User: The target is a putative endonuclease from Flavobacteriaceae: MFFVYILFSKKLNRYYIGFTSNLSQRLDFHHNDTQSRKFTYKAEDWILHFTLECKSKEQAMAIEKHIKAMKSKTYIQNLVKYPEIKHKLLSKYNV
The starting minibinder is: QIIASEADFEEILVSLRRYLRRAARYLRRNGFNIRDVDFDRGSGDEIILYLIRFQEMLRRLEQ

Here is the predicted structure of the unmutated complex.
């Protein structure tokens, strides 16, 4: 499975844009219904801002390259604000 | 400069590995059966995949 992802640092006001290589890793998890407090620890510098599941490495590479080429903070923020952009990117770079 | 470079990625991974160790501990306390993973040994791609998966689990827990 391949993902385009974007990390954001509020401290640095910067985005990191990348894609994953496919990894054959199976993670099986079971959750027992347990009362718990909200998880309050967050990464001090970097958080996951955006993900997009891609069907191939080629699709992920093309979309990652496109987002980098835009060089636009507004565009990166709009990827989260407007979910329809994900569908447009997947259709445009249907490889 | 709005976009971080590849030169920054190793420092990003240090931060993410620390976060994931804490997130895994929290998730285990809340009933998730998560293998004992050595986040210091994982490749960058593996760390990102764990981050995506753990964020999904955390979102589930808050629902």
């Amino acid at each position: 499975m391949f993902f385009v992802y974007i990390l954001f640092s509020k401290k640095l006001n910067r985005y990191y844009i990348g894609f994953t290589s496919n990894l054959s890793q199976r993670l099986d998890f079971h959750h027992n219904d347990t009362q718990s407090r909200k998880f309050t620890y967050k990464a001090e510098d970097w958080i996951l801002h955006f993900t997009l599941e891609c069907k191939s490495k080629e699709q992920a590479m093309a979309i990652e390259k496109h987002i980098k080429a835009m060089k636009s903070k507004t565009y990166i923020q709009n990827l989260v604000k407007y979910p329809e952009i994900k569908h447009k990117l997947l259709s445009k770079y249907n490889v | 400069q709005i976009i971080a470079s590849e030169a920054d990625f190793e420092e990003i991974l240090v931060s993410l590995r620390r976060y994931l160790r804490r997130a895994a501990r929290y998730l285990r306390r809340n009933g998730f059966n998560i293998r004992d993973v050595d986040f210091d040994r994982g490749s960058g791609d593996e760390i990102i995949l764990y981050l995506i998966r753990f964020q999904e689990m955390l979102r589930r827990l808050e629902q």
Where do they meet?

Advisor: The binder's opening loop pairs with the target's strand at Tyr15. Its first helix lies against target Tyr16, Trp46, Phe39 and Tyr41, and its second covers target Phe3, Tyr5, Thr20 and Leu48. All structures and changes in binding here are computed, not measured. Each variant edits the template, the best binder so far.

User: What happens with valine in place of Leu13, threonine in place of Glu46 and glutamate in place of Arg59?

Advisor: The edits are predicted to be neutral. Only Glu46 grazed the target, and no replacement makes steady contact, so the starting design remains the template.

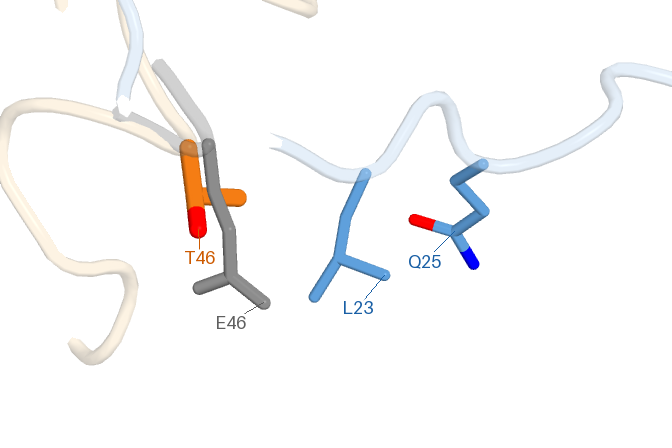
Threonine in place of Glu46, near target Leu23 and Gln25; close-ups show old side chains gray, new ones orange and target residues blue. Each close-up shows one of several predicted models, with close polar atoms joined by dashes; the text counts only contacts that most of the models share.

User: Tyrosine in place of Gln1, serine in place of Phe32 and methionine in place of Leu49?

Advisor: Predicted binding is weaker. Tyr1 loses the backbone hydrogen bond to target Arg14, little Ser32 leaves target His31, and Met49 gives up target Leu23. Any of these could matter.

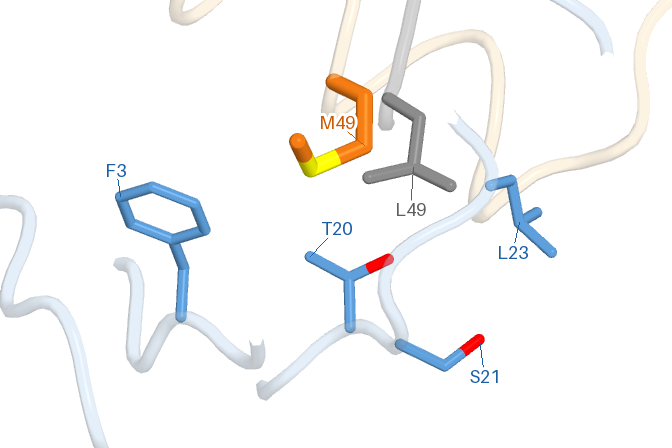
Methionine in place of Leu49, with target Phe3, Thr20 and Leu23.

User: Alanine in place of Arg22, phenylalanine in place of Tyr26 and alanine in place of Gly42?

Advisor: This is a predicted gain and becomes the template. Ala22 trades a hydrogen bond to target Tyr41 for packing against target Phe39. Phe26 keeps the ring's contacts without the hydroxyl's hydrogen bonds, while Ala42 makes no steady contact. Binder Leu61 and Glu62 gain backbone bonds at target Ser36 and Arg37, perhaps reflecting a closer fit.

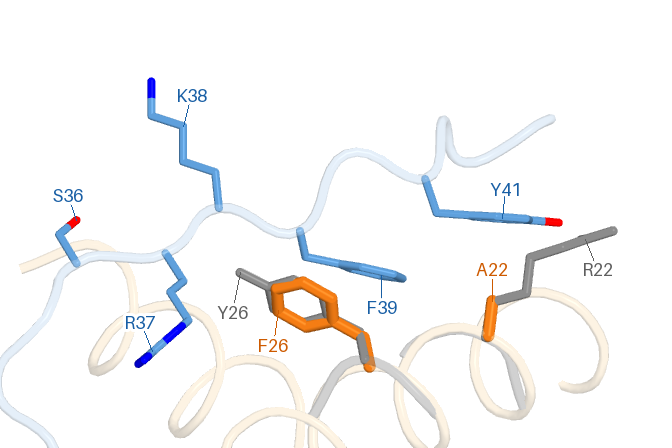
Phenylalanine in place of Tyr26 and alanine in place of Arg22, with target Arg37, Lys38, Phe39 and Tyr41.

User: Leucine in place of Ala4 and phenylalanine in place of Ser15?

Advisor: The prediction hardly moves. Both larger side chains pack against target Trp46, but binder positions 4 and 6 stop packing against target Tyr16, possibly cancelling the benefit.

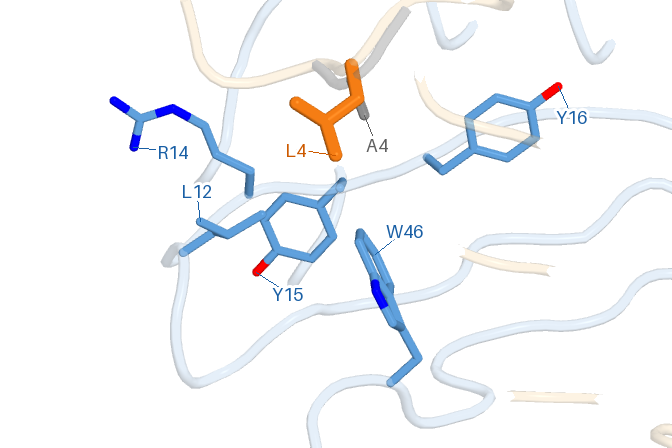
Leucine in place of Ala4, with target Arg14, Tyr16 and Trp46.

User: Valine in place of Ile12, tyrosine in place of Arg35 and lysine in place of Arg53?

Advisor: The variant comes out behind in the prediction. Shorter Val12 keeps target Trp46 but misses Tyr16, a plausible cause, since the other two positions retain their contacts.

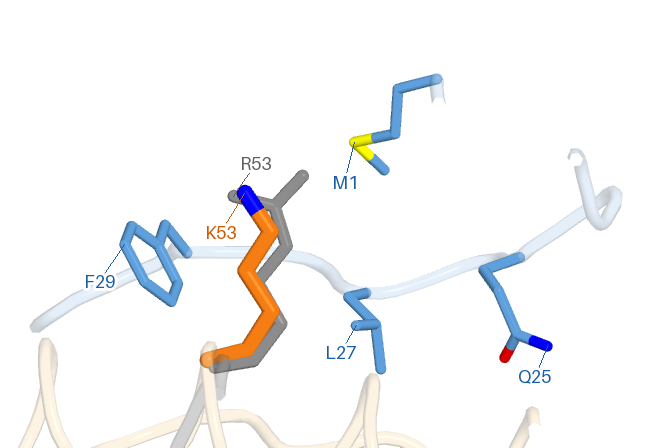
Lysine in place of Arg53, with target Leu27 and Phe29.

User: Phenylalanine in place of Ser5 and methionine in place of Leu49?

Advisor: It is less likely to bind, by the model. Phe5 only brushes target Tyr16, and Met49 exchanges target Leu23 for Thr20. Methionine is again suspect, though never tested alone.

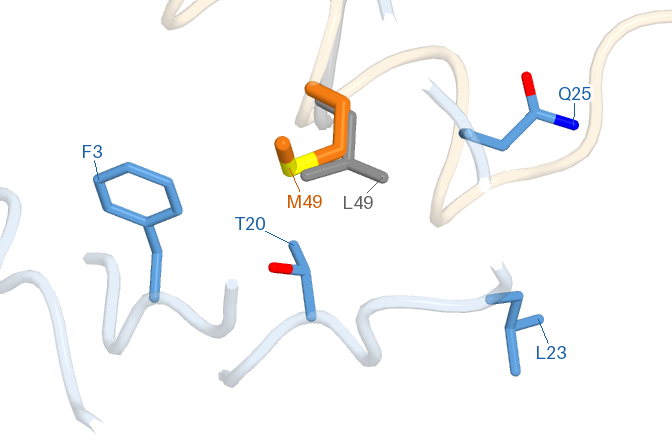
Methionine in place of Leu49, with target Phe3, Thr20 and Leu23.

User: Isoleucine in place of Arg18, leucine in place of Ile52 and alanine in place of Leu58?

Advisor: That is a predicted loss. Ile18 makes no steady contact, and Leu52 shifts from target Phe3 to Leu48. Ala58 falls short of target Phe39, which the first helix also releases, suggesting a loosened hydrophobic cluster.

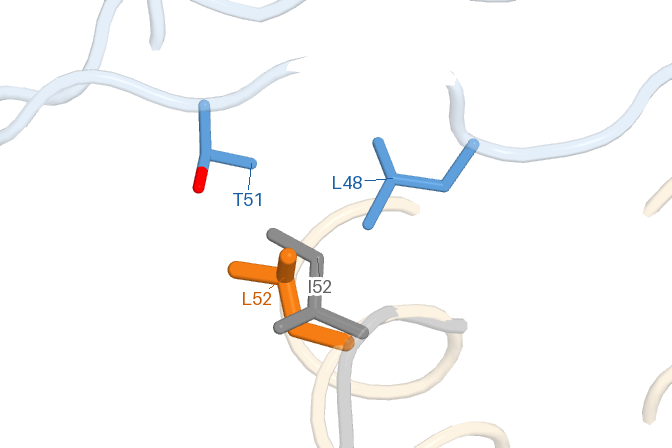
Leucine in place of Ile52, the old binder overlaid on the new pose, with target Leu48 and Thr51.

User: Tyrosine in place of Phe32 and glutamine in place of Leu49?

Advisor: Predicted binding is stronger, making this the template. Tyr32 moves from target His31 to Phe29. Gln49 leaves target Phe3 but hydrogen-bonds to target Thr20 and Ser21, whose polar groups may suit an amide better than leucine or methionine. The two edits' contributions cannot be separated.

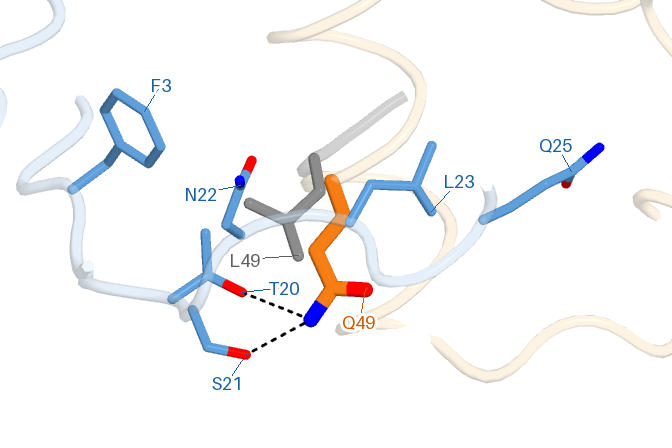
Glutamine in place of Leu49, with target Thr20, Ser21, Asn22 and Leu23.

User: Histidine in place of Ile2 and valine in place of Ala4?

Advisor: The pair is predicted to be deleterious. Strand pairing survives and Val4 adds packing, but His2 loses target Lys71 and Ser72. Salt bridges to target Arg14 and Glu44 also disappear.

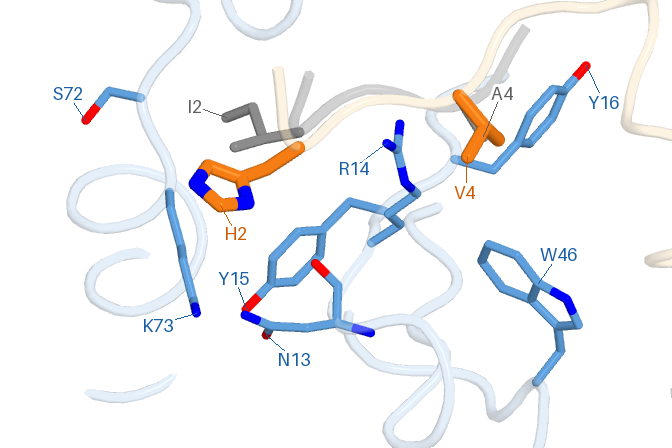
Histidine in place of Ile2 and valine in place of Ala4, with target Tyr15, Tyr16 and Lys73.

User: Methionine in place of Phe9 and arginine in place of Asn33?

Advisor: Predicted binding holds steady. Met9 covers target Tyr16 as the ring did. Arg33 adds a salt bridge to target Asp28, with no evident benefit.

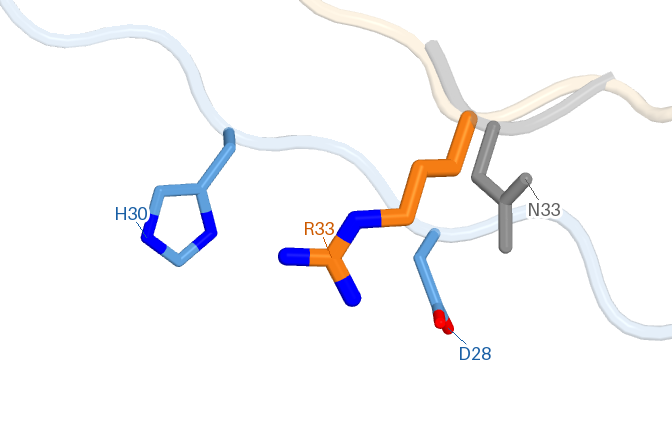
Arginine in place of Asn33, with target Asp28 and His30.

User: Isoleucine in place of Phe26, leucine in place of Ile48 and tyrosine in place of Phe54?

Advisor: The predicted loss is large. Ile26 loses target Arg37 and Lys38, and three neighbours in its helix release target Phe39, suggesting that the broad ring supports this patch. However, Leu48 also swaps target Thr20 for Leu7, and Tyr54 leaves target Leu27.

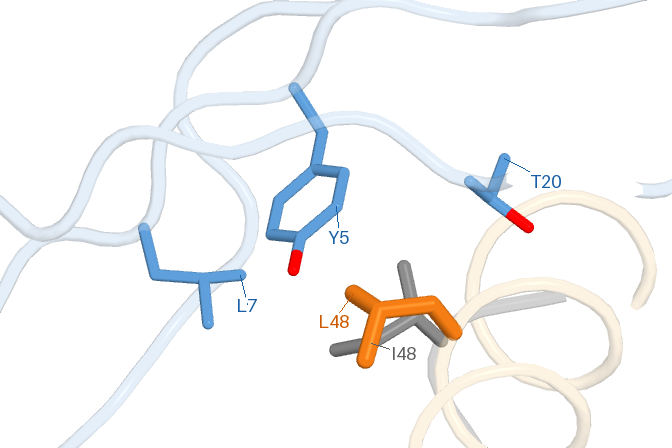
Leucine in place of Ile48, with target Tyr5, Leu7 and Thr20.

User: Phenylalanine in place of Asp8, isoleucine in place of Leu16 and lysine in place of Leu58?

Advisor: By the model, binding is less likely. Phe8 and Ile16 pack against target Leu12 and Leu7 respectively, but the salt bridge to target Arg14 goes. Charged Lys58 only skims target Phe39, probably a poor substitute for leucine.

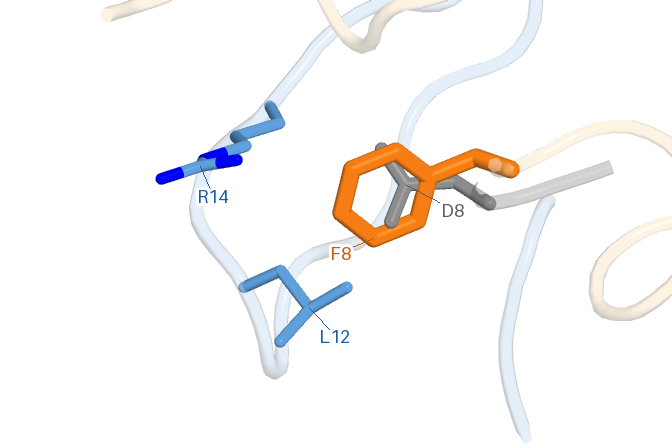
Phenylalanine in place of Asp8, with target Leu12 and Arg14.

User: Aspartate in place of Glu6, and leucine in place of both Ile34 and Met57?

Advisor: It comes out level in the prediction. Asp6 still hydrogen-bonds to target Tyr16, and Leu34 picks up target Leu27 as position 57 releases it. Binder Asp8 loses its salt bridge, which therefore seems dispensable.

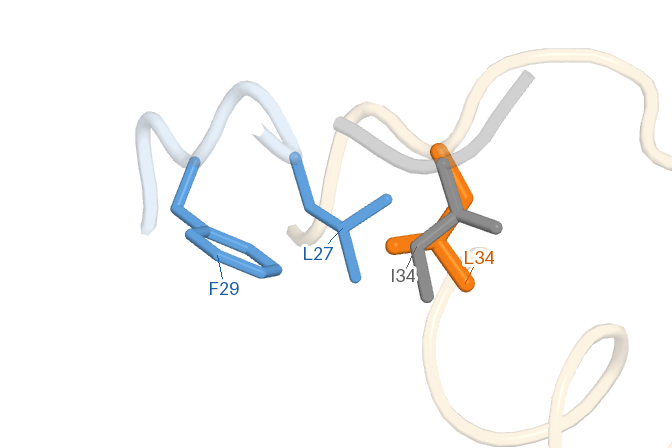
Leucine in place of Ile34, with target Leu27 and Phe29.

User: Valine in place of both Ile2 and Ile12, and tyrosine in place of Leu61?

Advisor: Predicted binding is much weaker. The shorter valines reach less: Val2 loses target Lys71 and Ser72, and Val12 loses target Tyr16. Bulky Tyr61 abandons target Phe29 and moves its backbone bond from target Arg37 to Phe39.

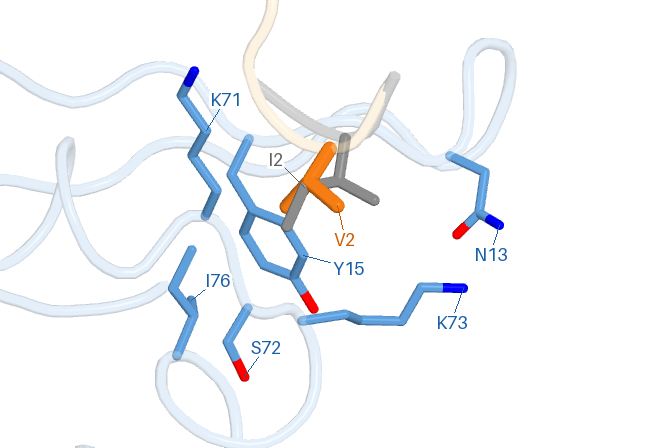
Valine in place of Ile2, with target Tyr15, Lys71, Ser72 and Lys73.

User: Proline in place of Ala22, leucine in place of Tyr32 and glutamine in place of Ile52?

Advisor: This falls far behind in the prediction, and the binder shifts position. Pro22, liable to distort its helix, loses target Phe39 and Tyr41. Polar Gln52 leaves target Phe3 and Thr51, while Leu32 keeps target Phe29.

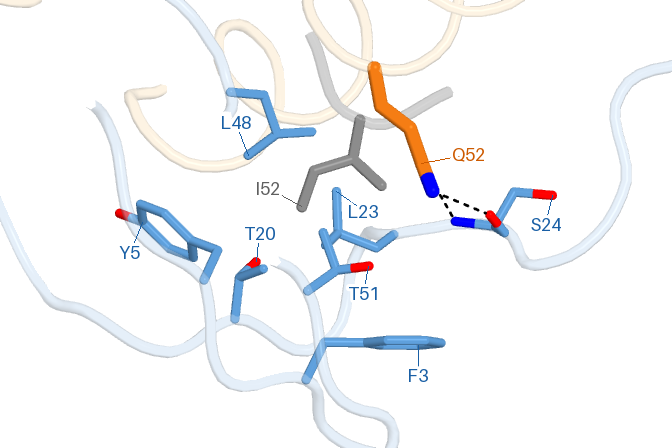
Glutamine in place of Ile52, with target Phe3, Ser24 and Thr51.

User: Arginine in place of Glu46 and leucine in place of Arg53?

Advisor: There is no clear predicted change. Arg46 gains target Leu23, and Leu53 trades hydrogen bonds at target Asn22 and Leu23 for packing against target Leu27, apparently an even exchange.

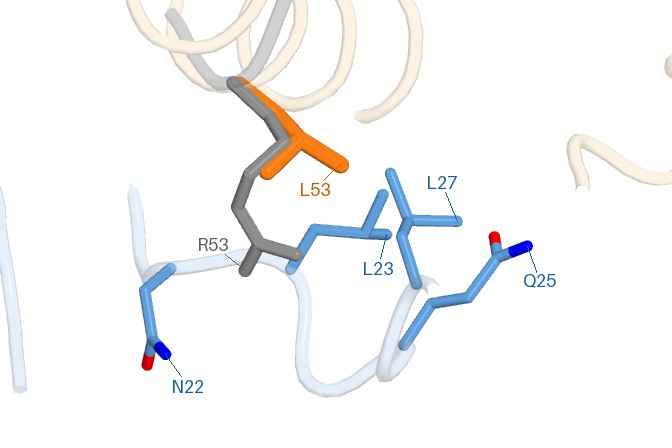
Leucine in place of Arg53, with target Asn22, Leu23 and Leu27.

User: Methionine in place of Phe9 and tyrosine in place of Phe54?

Advisor: These are predicted to be neutral, and both keep their partners, target Tyr16 and Leu27. So Tyr54 alone is unlikely to explain the earlier large loss.

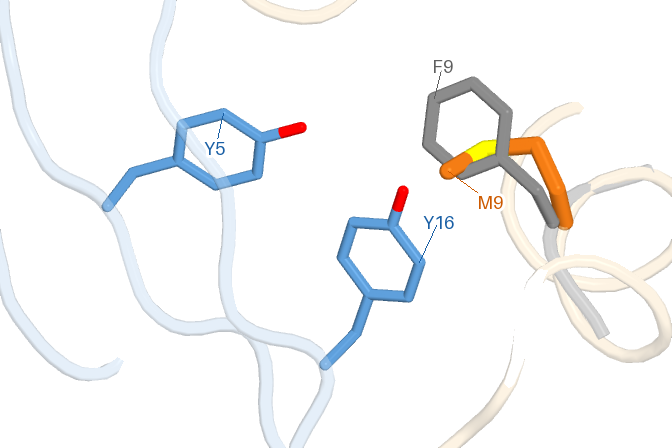
Methionine in place of Phe9, with target Tyr5 and Tyr16.

User: Arginine in place of Ala22, tyrosine in place of Phe26 and alanine in place of Glu62?

Advisor: The variant is a predicted loss. Tyr26 regains its hydrogen bonds, but Arg22 drops target Phe39. Ala62 loses all steady contact, including a salt bridge to target Lys38, so the two reversions may not be responsible.

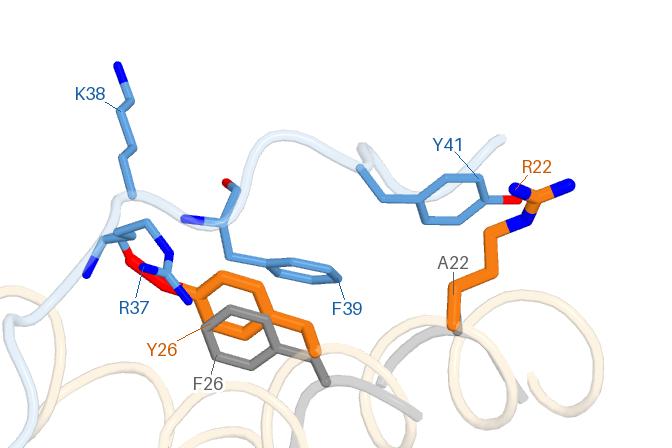
Tyrosine in place of Phe26 and arginine in place of Ala22, with target Arg37, Lys38, Phe39 and Tyr41.

User: Which design is best overall?

Advisor: The template carrying Ala22, Phe26, Tyr32, Ala42 and Gln49, which comes out ahead of the start with a confidently predicted interface: QIIASEADFEEILVSLRRYLRAAARFLRRNGYNIRDVDFDRASGDEIIQYLIRFQEMLRRLEQ

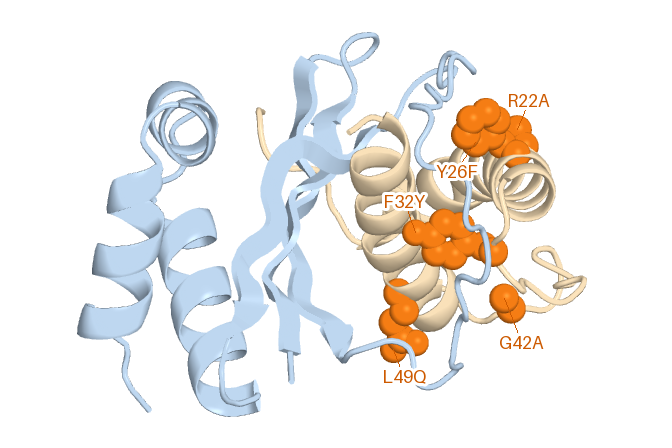
The final complex, target pale blue and binder pale orange, with side chains that differ from the start as orange spheres.

User: What does this target want from a binder?

Advisor: The predictions favor hydrophobic cover for target Phe39, from binder Tyr19, small Ala22 and Ala23, aromatic Phe26 and Leu58. They favor glutamine at binder position 49 beside target Thr20 and Ser21, and isoleucines at binder positions 2, 12, 48 and 52. Strand pairing with target Tyr15 is worth keeping, as are binder Tyr32 and Leu61 against target Phe29, and binder Glu62 beside target Lys38.

Weaker predicted binding accompanies shortened isoleucines, methionine at 49, alanine or lysine at 58, proline at 22 and losing the ring at 26. Because edits come in groups, each preference remains an inference.